The binder covers a surface of osmotically inducible protein C formed by the target's N-terminal loop and neighbouring helices, with a mix of nonpolar, polar and charged side chains. All structures and binding effects described here come from computation, not experiment.

Target sequence: MSIIANATVQTLPEPWKGEVSSGTHQFLTDKPEAFGGHDTGPAPYDFLTASLASCTMITLRMYAKHKEIDLGDFSVEVDFHTNREQQERIERRVIFQQPVSQDLQEKLLNVCSKTPVTKTLLRSLDIHTMIL

Starting design, a minibinder of 93 residues: GLFTKQEVKEELALLQGLQQYAYIWIGIANADEDDLEQAASILRAAKNFHAAAYSLYTHVHRNHRHQTRRYFRERRIRLNRVRDAAAAYERAL

Backbone model:
């Protein structure tokens, strides 16, 4: 098996605050104030939705560059939904500054469906845990 | 000369990124319905590039604490495979 990405979180003295290191980047995680934290960094599901949004943006730009298509500026929005039965669903929206032809939209949707993080989220993962 | 702890960390991060971008290209190639021959070529090259990056990553990750002559020989072999796979991958694009 290959390591594609890694992260560590080190506890800090504040109860819900952690120092995150991922790749060569460092940032904080925390709880929102509504849940007893100080909102000094993203909460866990913020990282999940941001991961899918960023993967989608990067993949679309790489695809467009490969096809010599100018997509212009665009954004990717990701919402993670739950309900009382604990069913989960993700809504992803790609929002362009200019109209995109229907033919190109169909191609971009197909690319979105096959981004690495999309594929990972669509399947069960084997999570092994150790305490050292 | 020997690689410092920081230089090893930067190399491992680079190799992780190479694997991630190979995965993106695998996805793009699998999504392409217009140029099937080019898409198949890209898919094959991206999988090979991923395998080469994975091999070098694994060698460095497991062995960097003992930077012997053997360590550098094995690293050079794998680095050359990454470079060859990258060139083939770029030609497929």
């Amino acid at each position: 098996m290959s390591i594609i990405a890694n992260a560590t979180v080190q506890t800090l003295p504040e109860p819900w605050k952690g120092e995150v290191s991922s790749g060569t980047h460092q940032f904080l995680t925390d709880k929102p104030e509504a849940f007893g934290g100080h909102d000094t960094g993203p909460a866990p599901y913020d990282f999940l939705t941001a991961s899918l949004a960023s993967c989608t943006m990067i993949t679309l730009r790489m695809y467009a560059k490969h096809k010599e298509i100018d997509l212009g500026d665009f954004s990717v929005e990701v919402d993670f939904h739950t309900n009382r039965e604990q069913q989960e669903r993700i809504e992803r929206r790609v929002i362009f500054q200019q109209p995109v032809s229907q033919d190109l939209q169909e191609k971009l949707l197909n690319v979105c469906s096959k981004t690495p993080v999309t594929k990972t989220l669509l399947r069960s993962l084997d999570i092994h845990t150790m305490i050292l | 000369g020997l690689f410092t702890k920081q230089e090893v960390k930067e190399e491992l991060a680079l190799l992780q990124g190479l694997q991630q971008y190979a995965y993106i290209w695998i996805g793009i190639a699998n999504a392409d319905e217009d140029d099937l021959e080019q898409a198949a070529s890209i898919l094959r090259a991206a999988k090979n590039f991923h395998a080469a990056a994975y091999s070098l990553y694994t060698h460095v990750h497991r062995n960097h604490r003992h930077q012997t002559r053997r360590y550098f020989r094995e690293r050079r072999i794998r680095l050359n495979r990454v470079r060859d796979a990258a060139a083939a991958y770029e030609r497929a694009l």

Each variant is built on the running best and compared with it. Substituted residues always belong to the binder, and their contact partners to the target.

## Variant 1: I24->F, I28->A

Two helix 1 isoleucines change in the starting design, which has no reliable placement on the target. The variant is inferior by the score. It cannot be placed either, so contacts offer no explanation, and the start remains the running best.

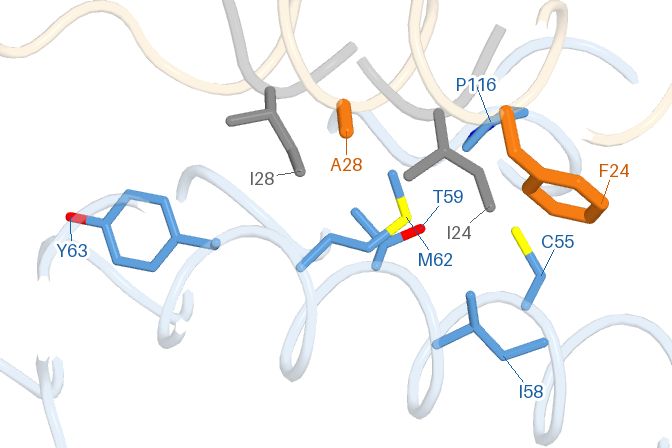
I24->F and I28->A near target T59, M62, Y63 and P116, with old side chains gray, new ones orange and target residues blue. In every panel, a dashed line is a polar contact in that particular model; the discussion ignores those that don't recur across predictions.

## Variant 2: N30->E

N30 in helix 1, with no assignable contacts, becomes glutamate. This is predicted to stabilize the complex and is carried forward. The binder now has a defined position, with E30 forming a salt bridge to target K119. The charge pair probably helps set the helix in place.

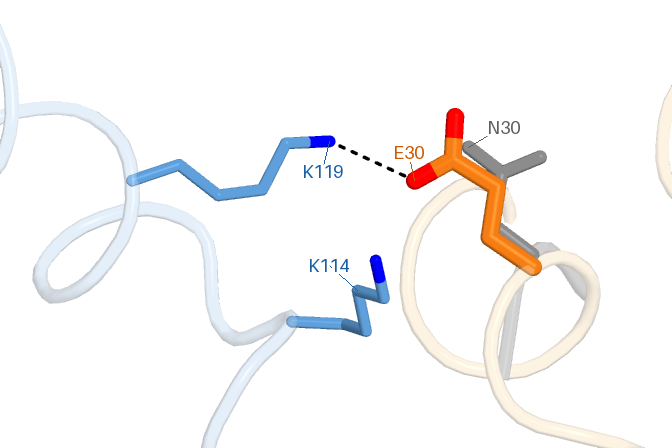
N30->E beside target K114 and K119.

## Variant 3: I24->L

I24, which rests against target T59, M62 and P116, becomes its isomer leucine. The modelled interface deteriorates sharply, leaving no dependable pose. Since size and hydrophobicity hardly change, the patch seems to prefer the shape of isoleucine, which branches closer to the backbone.

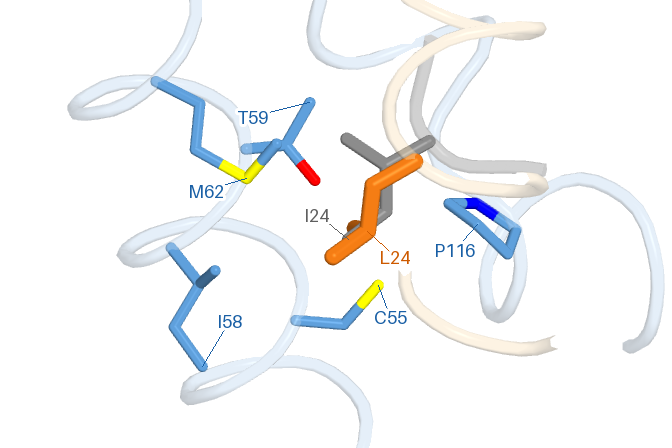
I24->L among target C55, I58, T59, M62 and P116.

## Variant 4: Y57->R

Arginine replaces Y57, a helix 2 residue lying against target S2 and I3. The variant underperforms badly in silico, and its placement becomes uncertain. A flexible, charged chain is probably a poor substitute for a ring beside the nonpolar I3.

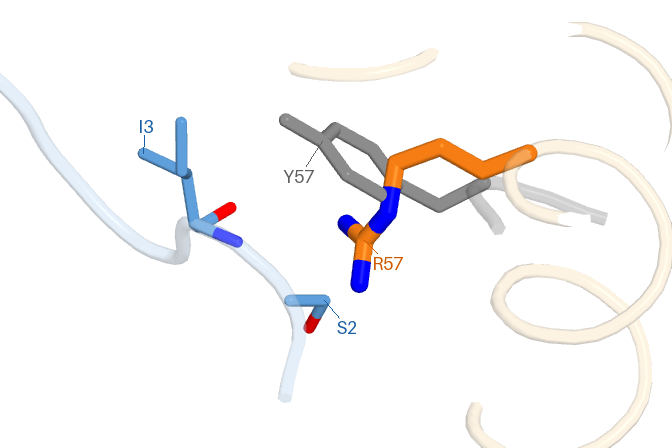
Y57->R near target S2 and I3, with the variant laid onto the earlier design's pose.

## Variant 5: Q20->W, E33->W

Q20 touches target I4 and hydrogen-bonds to its backbone, while loop residue E33 hydrogen-bonds to target N110. Turning both into tryptophan is predicted to destabilize the complex greatly. No clear binding mode remains. Lost hydrogen bonds or added bulk could be responsible, at either position.

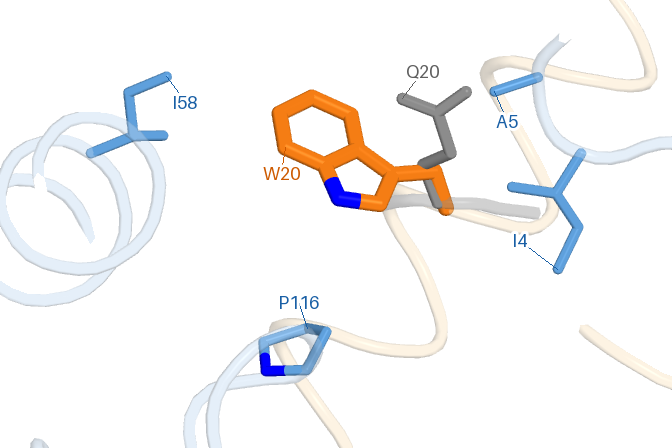
Q20->W near target I4, A5, I58 and P116.

## Variant 6: Y23->M, Y54->G

Y23 in helix 1 contacts target I4 and P116, and Y54 in helix 2 contacts target M1 and S2. With both replaced, the modelled interface improves, giving a new running best.

M23 keeps both partners, while G54 only grazes S2. Binder Q19 gains a hydrogen bond to the target I3 backbone, although binder Q20 and Y57 lose their packing against I4 and S2, respectively. Removing the rings may let the target's N-terminus settle differently, but neither substitution can be credited alone.

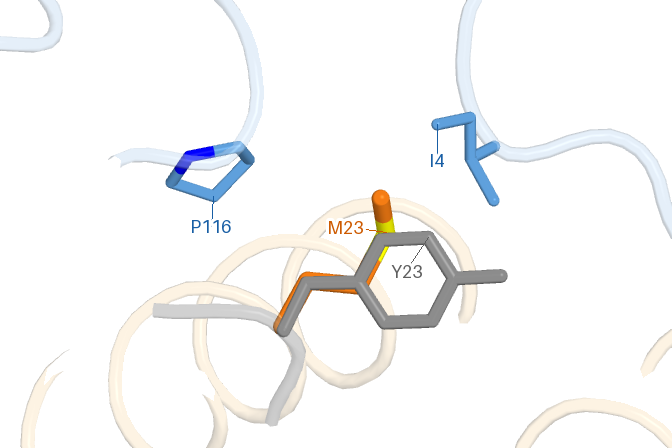
Y23->M beside target I4 and P116.

## Variant 7: W25->L, D34->Q

W25 in helix 1 covers target M62 and H66, and loop residue D34 sits against target K107 in a salt bridge. The double substitution underperforms in silico. L25 reaches only M62, and Q34 has no lasting contact. Both the smaller surface and the missing charge plausibly contribute.

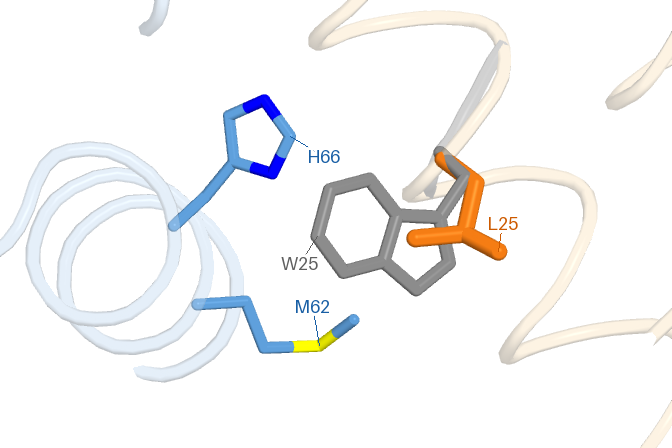
W25->L beside target M62 and H66.

## Variant 8: D34->W

Here only D34, the partner of target K107, changes. The result is inferior by the score. W34 spreads over target K67, I69 and K107 but cannot form a salt bridge, suggesting that broader packing does not repay the lost charge pair.

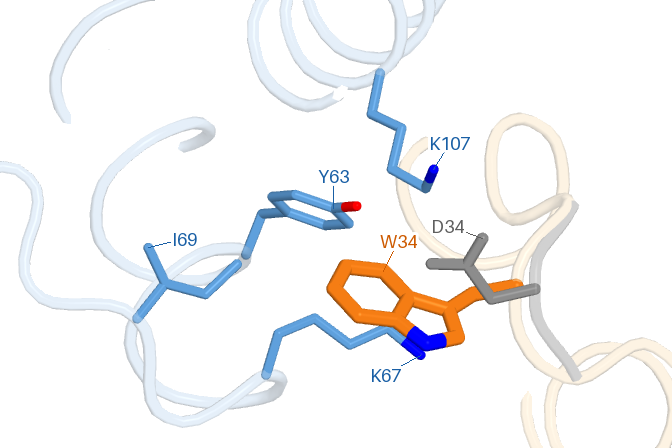
D34->W among target Y63, K67, I69 and K107.

## Variant 9: Q19->R, D34->E

Q19 hydrogen-bonds to target S2 and the I3 backbone and leans on I4, while D34 pairs with K107. The variant is about level by the score and is not carried forward.

R19 keeps those contacts and adds a bond to the S2 backbone. E34 retains the salt bridge but lies near target D103. Elsewhere, binder D35 pairs with target K67, and binder Y57 regains S2. Repulsion from D103 may offset these gains.

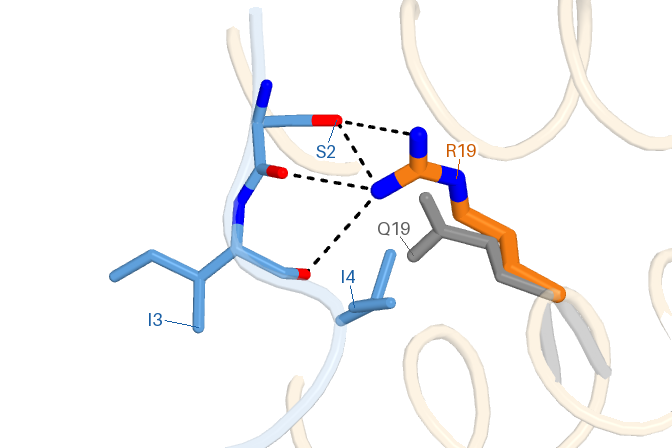
Q19->R alongside target S2, I3 and I4.

## Variant 10: D34->P, Y57->D

Proline replaces D34, next to target K107, and aspartate replaces Y57, next to target I3. The pair is predicted to destabilize the complex severely, and the binder loses its defined position. Likely causes include the missing salt bridge, a constrained loop and a charge beside I3, which cannot be separated here.

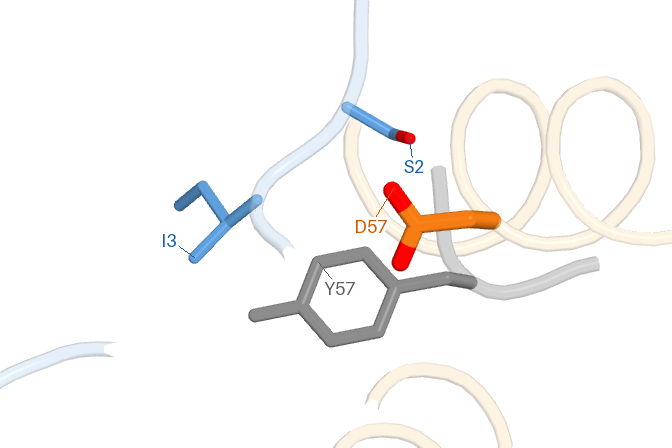
Y57->D near target S2 and I3.

## Variant 11: M23->I, I42->K

M23 lies against target I4 and P116, while I42 in helix 2 just brushes target H66. The variant is far inferior by the score. Yet I23 keeps the same partners, K42 touches and hydrogen-bonds to H66, and binder Q20 regains packing with I4. Binder D34 loses its packing against K107, but the contacts do not explain so large a drop.

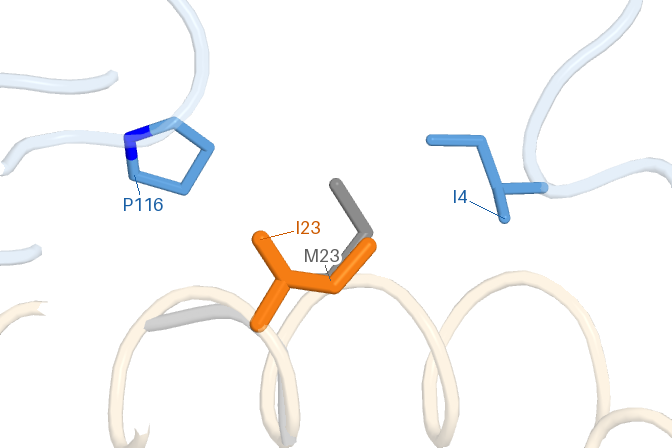
M23->I beside target I4 and P116.

## Variant 12: D32->A, D34->R

Loop residues D32 and D34 form salt bridges to target K67 and K107, respectively. With alanine and arginine there, the modelled interface deteriorates greatly, and no trustworthy pose emerges. Removing one negative charge and reversing another probably spoils the loop's match to these lysines.

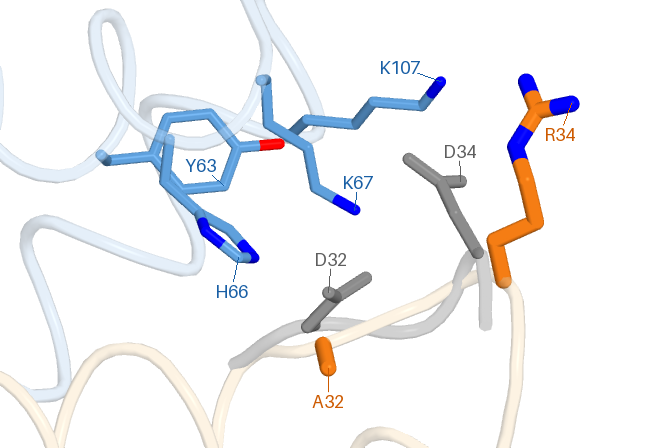
D32->A and D34->R near target Y63, H66, K67 and K107.

## Variant 13: Q16->D, Y89->L

Q16 in helix 1 touches target I3 and I4, whereas Y89 in helix 3 has no persistent partner. The variant outperforms the running best in silico, and both substitutions are kept.

D16 gives up I3, stays against I4 and hydrogen-bonds to target N6, while binder A13 now meets target G23. L89 remains out of steady contact. The new hydrogen bond is a plausible cause, though an indirect effect of L89 cannot be excluded.

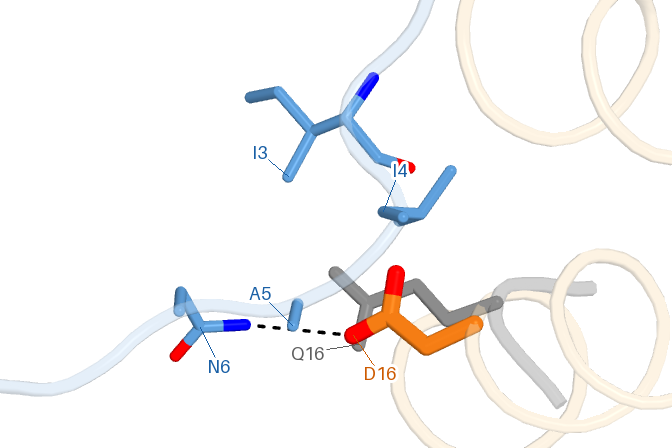
Q16->D alongside target I3, I4, A5 and N6.

## Variant 14: D32->W

D32, paired with target K67, becomes tryptophan. This is predicted to destabilize the complex strongly. W32 lies against H66 and K67, and binder D34 takes over the K67 salt bridge while losing its packing against K107. Target K114 trades contact with binder A31 for E30, and binder E33 bonds to N110. The rearrangement apparently cannot replace an acid at position 32.

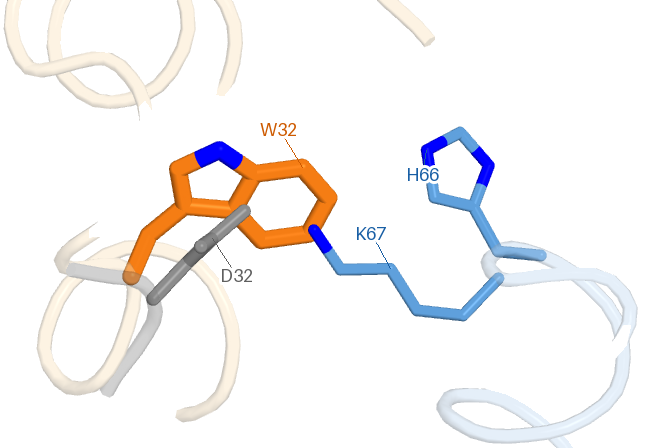
D32->W beside target H66 and K67.

## Variant 15: W25->R

Arginine replaces W25, which spans target M62 and H66. The variant underperforms by a wide margin in silico and cannot be placed reliably. Together with the earlier leucine variant, this suggests that the site favors a broad aromatic face.

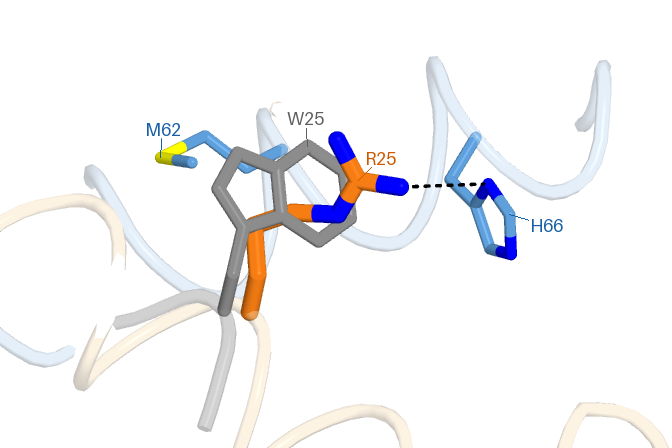
W25->R near target M62 and H66.

## Variant 16: I24->Y, Q38->N

I24 nestles against target T59, M62 and P116, and Q38 in helix 2 skims target H66. After both substitutions, the modelled interface deteriorates. Y24 additionally reaches target C55 and I58, N38 still skims H66, and binder I42 now rests on H66. The added contacts do not explain the decline, though tyrosine may fit the patch awkwardly.

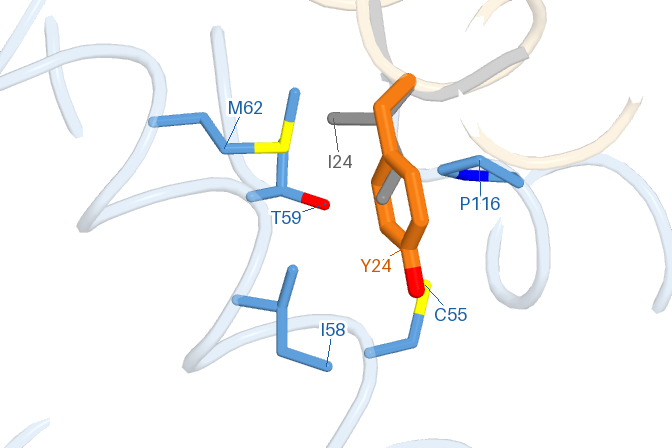
I24->Y among target C55, I58, T59, M62 and P116.

## Variant 17: D34->G, Y57->W

D34 pairs with target K107, and Y57 rests on target I3. Glycine and tryptophan in their places are much inferior by the score. G34 has no steady partner and binder A13 leaves G23, although W57 touches both S2 and I3 and binder L93 reaches H66. The lost salt bridge and a looser loop may dominate, but W57 could also contribute.

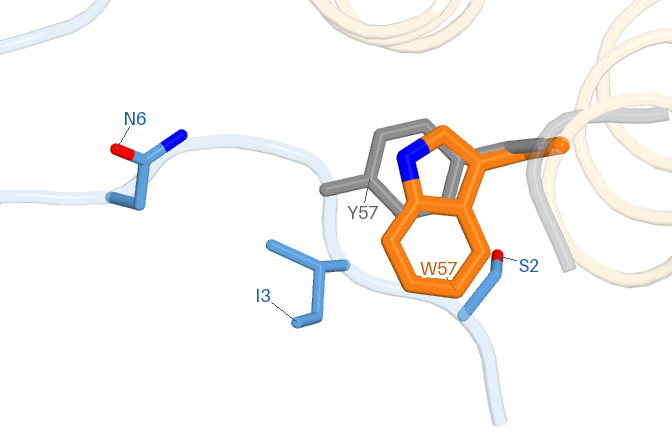
Y57->W near target S2, I3 and N6.

## Variant 18: Q20->E, D32->E

Q20 hydrogen-bonds to the target I4 backbone, and D32 pairs with target K67. With glutamate at both, the variant underperforms in silico. E20 loses steady contact, perhaps because a carboxylate cannot donate a hydrogen bond as an amide does. E32 keeps its salt bridge and binder E33 bonds to N110, but binder D34 loses packing against K107, so either substitution may matter.

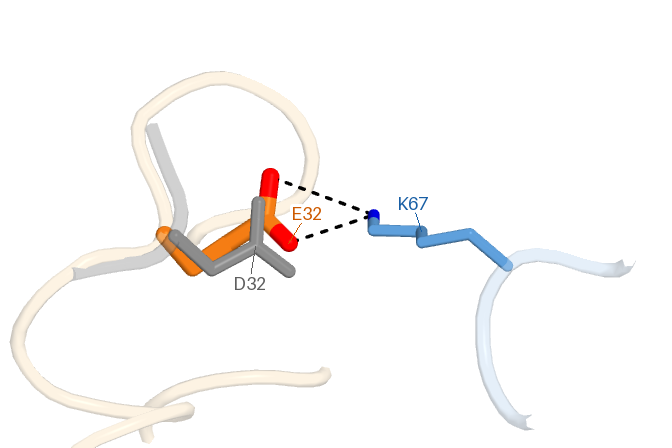
D32->E beside target K67.

## The overall best

Variant 13 is the overall best and is far superior to the start by the score, with a confidently predicted interface. It carries Q16->D, Y23->M, N30->E, Y54->G and Y89->L.

Final sequence: GLFTKQEVKEELALLDGLQQYAMIWIGIAEADEDDLEQAASILRAAKNFHAAAGSLYTHVHRNHRHQTRRYFRERRIRLNRVRDAAAALERAL

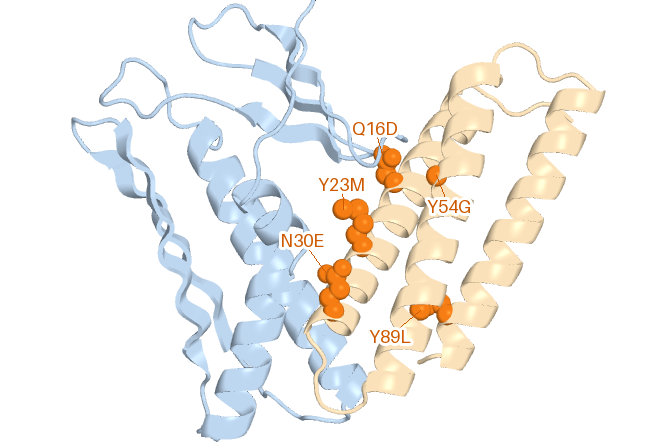
The whole final complex, with the target pale blue, the binder pale orange and side chains that differ from the start as orange spheres.

## What this target wants

The predictions favor a nonpolar centre on binder helix 1. Y21, I24, W25 and I28 gather around target M62, while M23 touches target I4 and P116. Shape appears to matter, with isoleucine preferred at 24 and tryptophan at 25.

Beside this centre, they favor acids facing the target's lysines: E30 with K119, D32 with K67 and D34 with K107. Glutamate seems tolerable at 34, at least alongside Q19->R. Along the target's N-terminal loop, they favor hydrogen bonds from binder D16, Q19 and Q20, plus the ring of binder Y57 against target I3.

The predictions argue against removing or reversing the charges at binder positions 32 and 34, replacing the rings at 25 and 57 with charged side chains, and adding bulk merely to touch more of the target.